Reading mutations in a minibinder against an ADP-ribosyltransferase

A tryptophan on one helix of the target, an ADP-ribosyltransferase, is the landmark of this site. Our 63-residue minibinder meets it where a connecting loop runs into the binder's second helix. Every structure and effect described here is a computed prediction, and none has been tested in an experiment.

The target sequence is: MAPRLFHGGVSGLRPGDLISPGHERSHHDGCPWCEARARGEAHQGVDGPSQRPERVYATPNRLYAKHYASLYGRGDLYRVEPVGDLERSTEDTIETWCAPALRVIAAVDRAVLLTPSERRRLLREWGDADRAAGVTAHG

The starting binder is: MSELEKLLKELEEKKEELKEEINRMKKEAKEKGESRRSAAIGEVIFEFFSVSYAYDKVKKLLE

The predicted pose of the binder on its target:
Amino acid sequence: MAPRLFHGGVSGLRPGDLISPGHERSHHDGCPWCEARARGEAHQGVDGPSQRPERVYATPNRLYAKHYASLYGRGDLYRVEPVGDLERSTEDTIETWCAPALRVIAAVDRAVLLTPSERRRLLREWGDADRAAGVTAHG
Amino acid sequence: MSELEKLLKELEEKKEELKEEINRMKKEAKEKGESRRSAAIGEVIFEFFSVSYAYDKVKKLLE
Repeated sequence: MAPRLFHGGVSGLRPGDLISPGHERSHHDGCPWCEARARGEAHQGVDGPSQRPERVYATPNRLYAKHYASLYGRGDLYRVEPVGDLERSTEDTIETWCAPALRVIAAVDRAVLLTPSERRRLLREWGDADRAAGVTAHG
Repeated sequence: MSELEKLLKELEEKKEELKEEINRMKKEAKEKGESRRSAAIGEVIFEFFSVSYAYDKVKKLLE
């Protein structure tokens, strides 16, 4: 397996920078969820999207990574390589990998938000992946 | 100015609704042994963060 991996996250990282669990909060403007997580809490009772707080996530699906970048308000989309043991995410139905850290190879898009059409395309792909994995939809 | 305060309250109420829905959906997924990163949950989380961003911007305008 050698596909390009992407990570959507905090803005402003440069090639060579390390993406680590929890350390990103110091780089997140206006993201109380990330700040609460750094304190070991759920922001206002809402857990983040990941159940493995000691891991960071990367995916070959660029649109899926762009979705996560957009959750930071104006996050960046990065091409990354894993640092440490790479494992397949069991939480994601879209092909996703997790590692103890990721190294930034390049910022491929900056200050991203998904357009309505990108969001619809992602949700269609994501829903297809859910159905293939046997996940029952509730919304 | 009262329109901004009204909007802030509406955004706060929406944030609370979305938070409750996310927690309910995650609880149901956990009980079924299903992924807590499904498209259905992801969509509500995205909306929660979008509303939270709008709330923070309006709050800053009122300060």

That tryptophan is target Trp126. Initially, the binder's first helix lies against target Gly45 and Val46, its loop reaches target Glu91 and Asp92, and its second helix meets target His67, Arg119, Leu123 and Trp126. Mutations are always in the binder, and each candidate is compared with the parent sequence, the best design up to that point.

The predicted outcome of p.Glu16Arg + p.Glu43Gln is no change in binding. Binder position 16, in the first helix, has no stable contact before or after. Position 43, in the second, rests against target Leu123 as either glutamate or glutamine, which suggests that this contact does not need a negative charge. Neither mutation is kept.

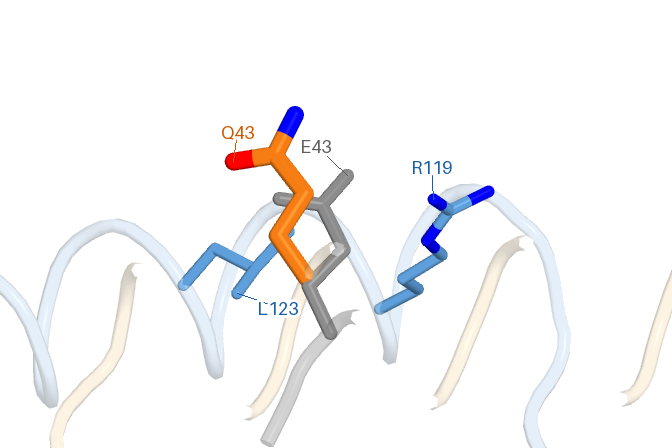
The p.Glu43Gln mutation beside target Arg119 and Leu123, with the old side chain in gray, the new one in orange and target residues in blue. Throughout, dashed lines are the polar contacts of just the one model drawn; the text counts only contacts that most of the models share.

Taken on its own, p.Arg37Pro appears to disfavor binding in the model. In the binder's loop, Arg37 forms salt bridges with target Glu91 and Asp92 and hydrogen bonds to target Tyr68 and the backbone of target Pro49, while its own backbone bonds to target Trp126. With proline, the binder cannot be placed reliably. Proline removes the charge and constrains the backbone, and either could be responsible.

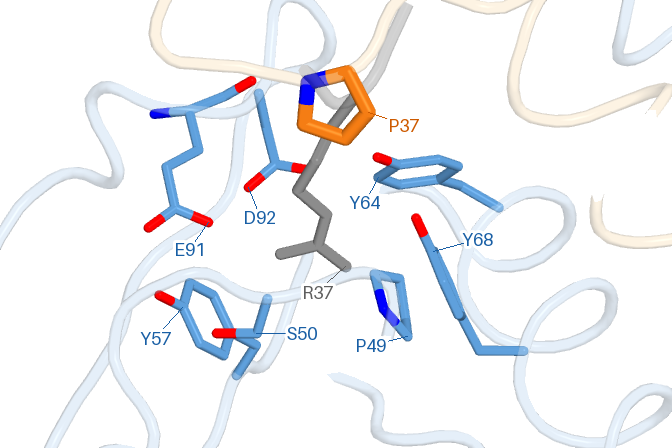
The p.Arg37Pro variant laid onto the earlier pose, with target Tyr68, Glu91 and Asp92.

When p.Glu43Arg is introduced into the parent sequence, predicted binding is essentially unchanged. Arginine leans on target Leu123 just as glutamate does, probably through the hydrocarbon stem they share. Binder Phe46 picks up target Leu122 and binder Ser50 gains a hydrogen bond to target Arg119, but these bring no clear benefit, and the parent sequence stays.

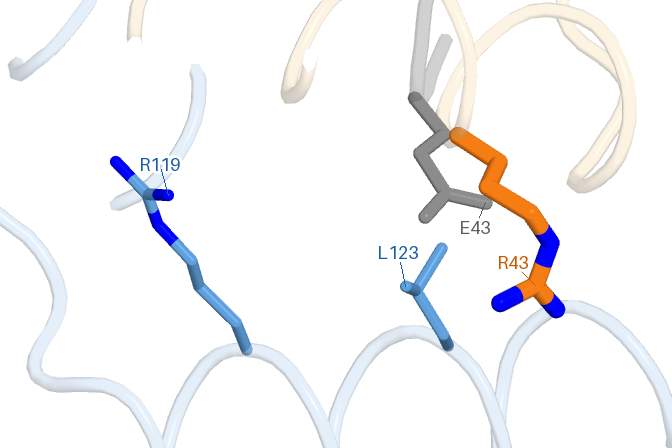
The p.Glu43Arg mutation with target Arg119 and Leu123.

Given p.Lys32Thr + p.Ala39Ile, modelled binding drops. Binder Lys32, in the first helix, only grazes target Thr136. Ala39, in the second, sits against target Trp126 and hydrogen bonds through its backbone to target Asp130. The candidate has no dependable pose. A branched isoleucine may crowd the tryptophan, though the two mutations cannot be judged separately.

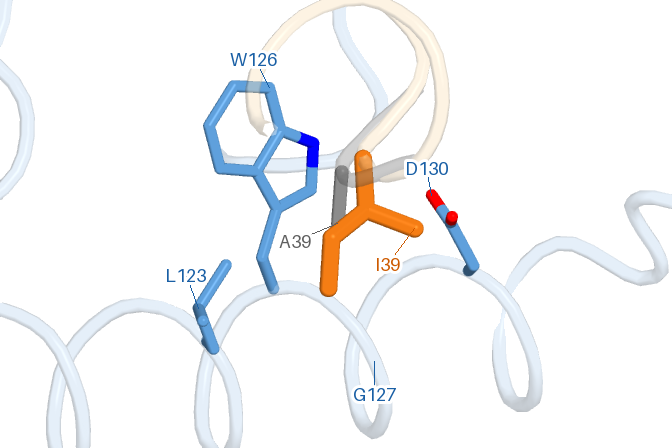
The p.Ala39Ile mutation among target Leu123, Trp126, Gly127 and Asp130.

Think of p.Lys32His + p.Ser38Tyr as a predicted downgrade. Both original residues make only marginal contact: binder Lys32 with target Thr136, and Ser38, in the loop, with target Trp126, Asp130 and Val135. The candidate's placement is too uncertain to read new contacts. One possibility is that a space suited to serine cannot take an aromatic ring.

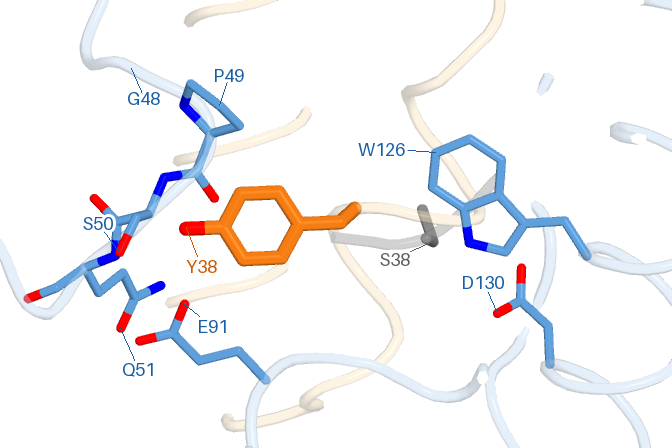
The p.Ser38Tyr variant laid onto the earlier pose, near target Gln51, Glu91, Trp126 and Asp130.

With p.Asn23Lys, computed binding holds. Asn23, in the binder's first helix, hydrogen bonds to the backbone of target Gly45, whereas lysine finds no lasting partner. Elsewhere, binder Arg37 trades its bond to target Tyr68 for contact with target Tyr57, and binder Phe49 gains target Gly73 and Leu113. The asparagine's bond seems either dispensable or offset by these shifts. The mutation is not carried forward.

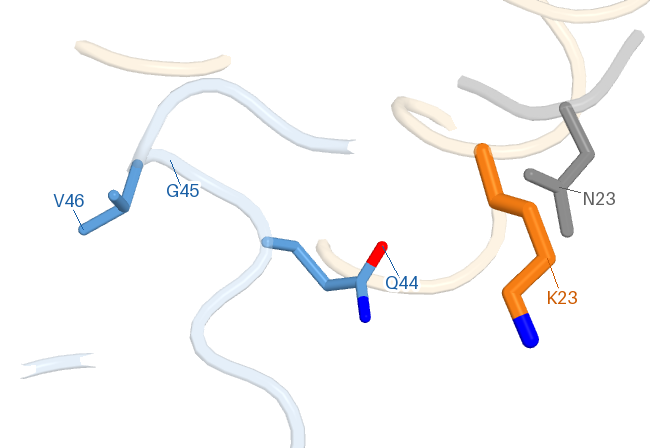
The p.Asn23Lys mutation beside target Gln44, Gly45 and Val46.

The expected outcome of p.Ser35Gln + p.Ala39Tyr is a loss in binding. In the parent sequence, loop residue Ser35 hydrogen bonds to the backbone of target Glu91, and Ala39 lies against target Trp126. Once both are enlarged, the model settles on no trustworthy arrangement. Either bulkier side chain might prevent the close approach that bonds to a backbone require.

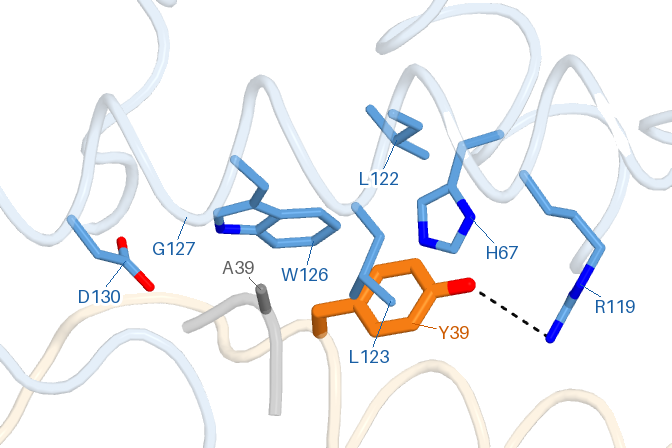
The p.Ala39Tyr mutation with target Leu122, Leu123, Trp126 and Asp130.

By itself, p.Ser50Asp is predicted to favor binding. Ser50, in the binder's second helix, has no consistent contact, while aspartate forms a salt bridge with target Arg119. Pairing that positive charge is the likely source of the gain, which comes even though binder Arg37 loses its hydrogen bond to target Tyr68. This candidate becomes the parent sequence.

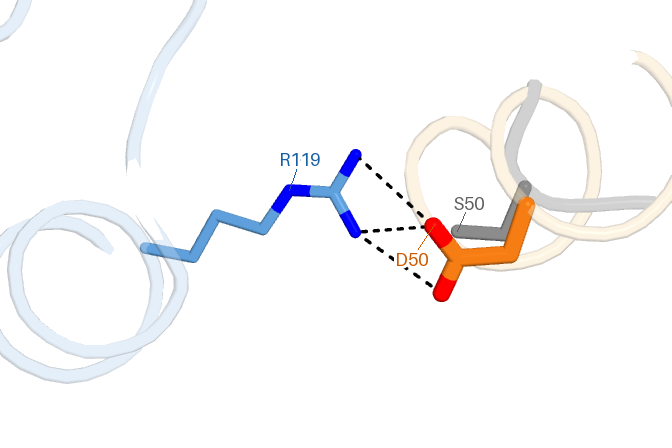
The p.Ser50Asp mutation and target Arg119, with the old binder laid onto the new pose.

When p.Arg36Gln + p.Ala39Leu enters the parent sequence, predicted binding is greatly weakened. Beforehand, Arg36 in the binder's loop touches target Gln51 and Ala39 touches target Trp126; afterward, no pose is credible. A larger residue at position 39 again accompanies a loss, so crowding is a reasonable suspicion, but the loop mutation may contribute too.

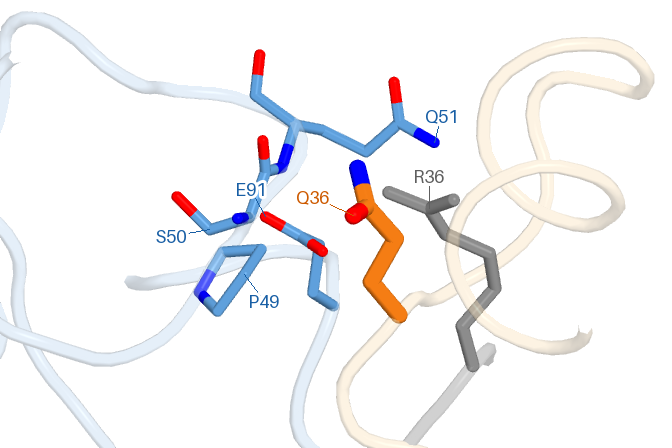
The p.Arg36Gln mutation near target Pro49, Ser50, Gln51 and Glu91.

Given p.Asp50Glu, computed binding falls. Glutamate keeps the salt bridge to target Arg119, so the local contact does not explain the result. Binder Phe48 and Phe49 both lose touch with target Gln44, hinting that the extra methylene changes how the helix sits. Two residues with the same charge need not be interchangeable, and Asp50 stays.

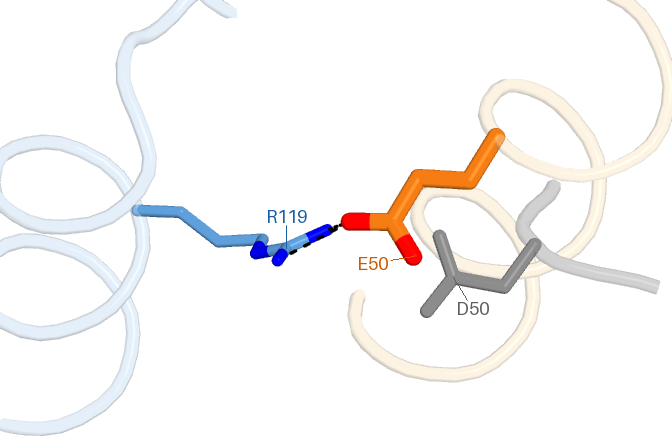
The p.Asp50Glu mutation with target Arg119.

Regard p.Ala39His + p.Phe48Thr as a downgrade to modelled binding. Histidine preserves alanine's contacts, and it also touches target Gly127 and adds a side-chain hydrogen bond to target Asp130. Farther along the binder's second helix, Phe48 against target Gln44 gives way to threonine against target Gly45. Losing the aromatic surface may outweigh the additions, or histidine may carry its own cost. More contacts at one position do not guarantee a better design.

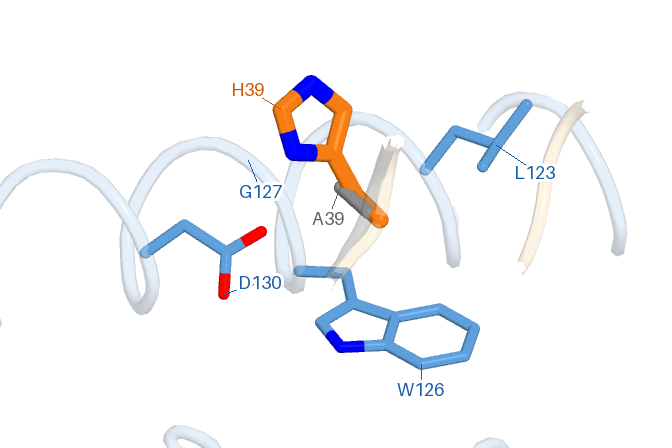
The p.Ala39His mutation among target Leu123, Trp126, Gly127 and Asp130.

With p.Arg36Pro, predicted binding improves. This binder loop position exchanges arginine's contact with target Gln51 for proline's contact with target Glu91, which its neighbors Ser35 and Arg37 already engage. Proline limits backbone motion and may hold the loop in a shape that suits this acidic patch. The mutation joins Asp50 in the parent sequence.

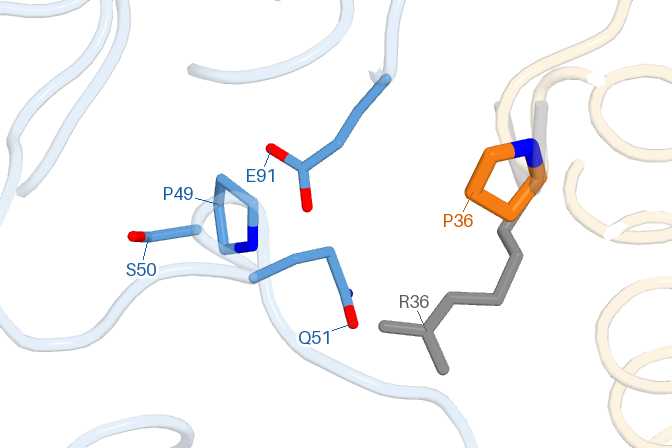
The p.Arg36Pro mutation near target Pro49, Ser50, Gln51 and Glu91.

The computed outcome of p.Glu34Gln is no change in binding. Glutamate and glutamine at this binder loop position both hydrogen bond to target Thr136. A threonine hydroxyl can partner either a carboxylate or an amide, so the charge appears unnecessary. The parent sequence retains Glu34.

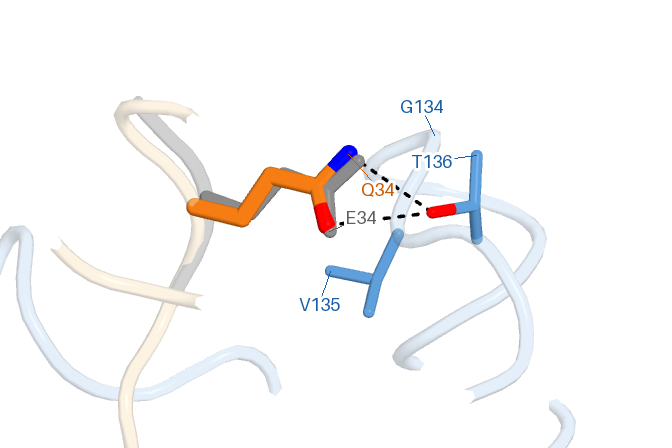
The p.Glu34Gln mutation beside target Gly134, Val135 and Thr136.

Taken as a pair, p.Glu43Lys + p.Phe49Val appears to favor binding in the model. Binder Lys43 keeps the contact with target Leu123. Binder Phe49 lies against target Leu71, whereas valine only brushes target Ser70, Leu71, Leu113 and Arg119. Meanwhile, binder Ile22 gains target Val46, binder Ile45 gains target His67, and the backbone of binder Phe46 bonds to target Arg119. The smaller valine may let the helix settle closer. Earlier neutral results at position 43 fit that reading, but neither mutation is tested alone. Both enter the parent sequence.

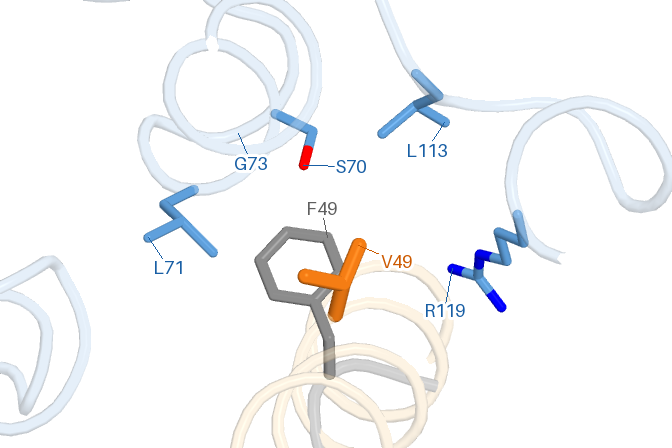
The p.Phe49Val mutation among target Ser70, Leu71, Leu113 and Arg119.

When p.Ser35Gln + p.Ala40His is introduced, binding is expected to weaken. Binder Gln35 spreads across target Glu91, Asp92 and Thr93 but gives up serine's hydrogen bond to the Glu91 backbone, which now bonds to the backbone of binder Arg37. In the second helix, Ala40 scarcely reaches the target, while histidine touches and hydrogen bonds to target His138. Binder Lys19 loses target Gly45. Glutamine at position 35 features in an earlier loss too, so the short serine may fit better, although a second mutation clouds both comparisons.

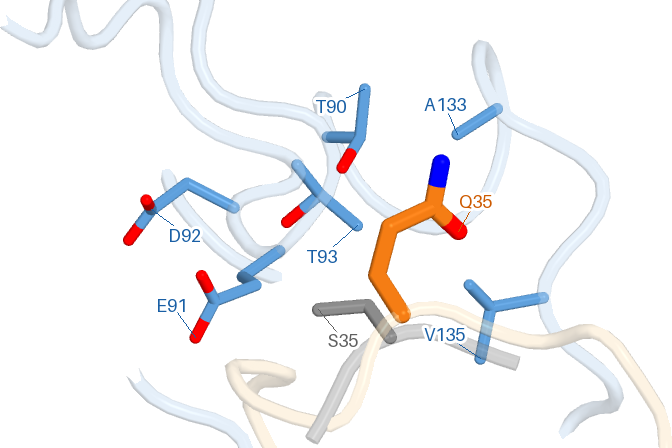
The p.Ser35Gln mutation with target Glu91, Asp92 and Thr93.

Given p.Arg37Lys, predicted binding stays level. The binder's lysine still lies against target Glu91 and Asp92 and keeps the backbone bond to target Trp126, but forms a salt bridge only with Asp92. A long, positive side chain seems sufficient here, even without arginine's broad guanidinium group. Arg37 remains in the parent sequence.

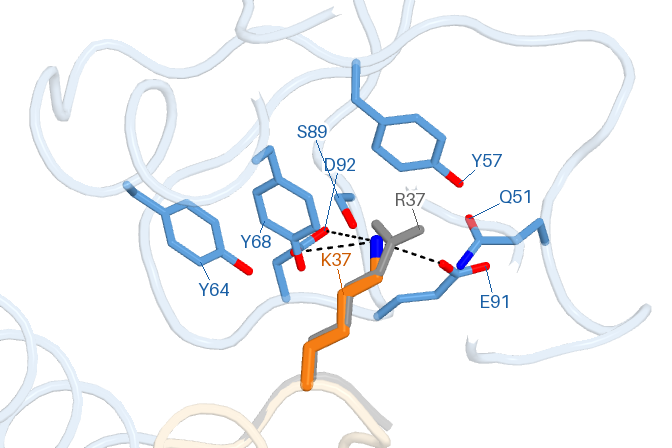
The p.Arg37Lys mutation with target Tyr68, Glu91 and Asp92.

Think of p.Arg37Pro, now made in the current parent sequence, as a predicted downgrade. The salt bridges and the backbone bond to target Trp126 disappear, leaving proline in faint contact with target Asp130 and Val135. The binder shifts: its Ser38 now engages target Thr93, Trp126 and Asp130, but its Ser35 loses target Glu91, and its Ile45 and Phe46 leave target His67. Proline helps at position 36, yet one residue along it probably removes the loop's anchor.

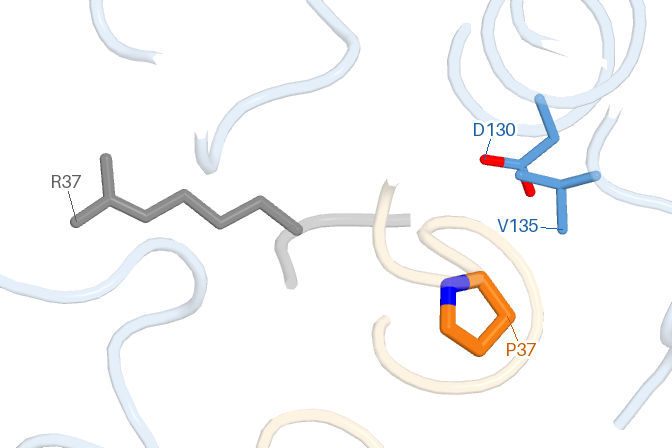
The p.Arg37Pro mutation near target Asp130 and Val135, with the old binder laid onto the new pose.

With p.Lys30Val + p.Phe46Tyr, modelled binding worsens. Lys30, in the binder's first helix, only skims target Gln51, and valine makes no stable contact. Binder Phe46 nestles among target His67, Arg119, Leu122 and Leu123. Tyrosine adds a hydrogen bond to His67 but loses Leu122 and the backbone bond to Arg119. Binder Ile45 also leaves target His67, and binder Tyr53 leaves target Leu113. The hydroxyl may displace the ring from a largely nonpolar seat, though an effect of valine, a poor helix former, cannot be excluded.

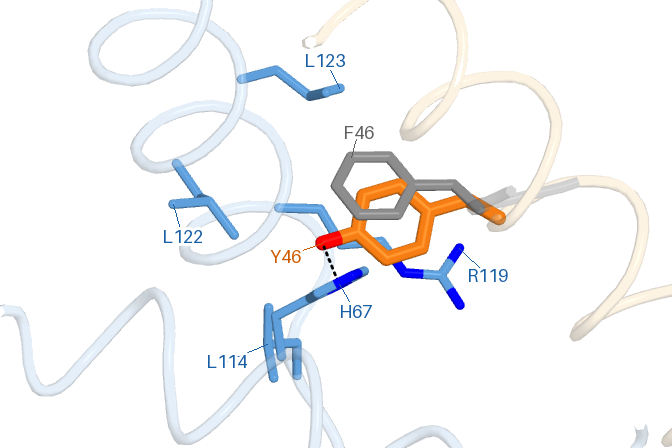
The p.Phe46Tyr mutation among target His67, Arg119, Leu122 and Leu123.

The best design overall carries p.Arg36Pro + p.Glu43Lys + p.Phe49Val + p.Ser50Asp. It is predicted to bind far better than the starting binder, and its interface is modelled with confidence.

Its sequence is: MSELEKLLKELEEKKEELKEEINRMKKEAKEKGESPRSAAIGKVIFEFVDVSYAYDKVKKLLE

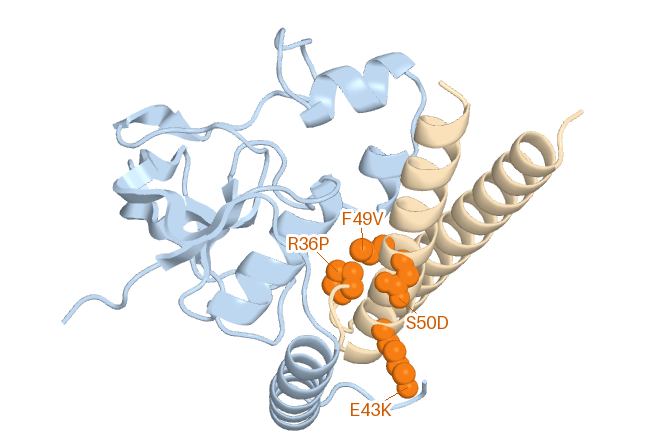
The whole final complex, with the target in pale blue, the binder in pale orange and side chains that differ from the start as orange spheres.

For this target, the predictions favor a binder loop fitted to target Glu91 and Asp92: serine at position 35 to bond to the backbone, proline at 36, and arginine or lysine at 37 to supply positive charge. In the second helix, they favor a small alanine at 39 against target Trp126, phenylalanine at 46 among target His67, Arg119, Leu122 and Leu123, and aspartate at 50 to pair with Arg119. Position 43 accepts long side chains of varied charge against target Leu123, and lysine there is favored together with valine at 49. Binder Lys19, Ile22, Asn23 and Phe48 cover the patch at target Gly45 and Val46, while binder Ile45 and Tyr53 meet target His67 and Leu113, respectively.

The predictions argue against proline at binder position 37 and against lengthening Asp50 to glutamate. With less certainty, because these mutations only appear in pairs, they also discourage bulkier residues at 35, 38 and 39, tyrosine at 46 and threonine at 48.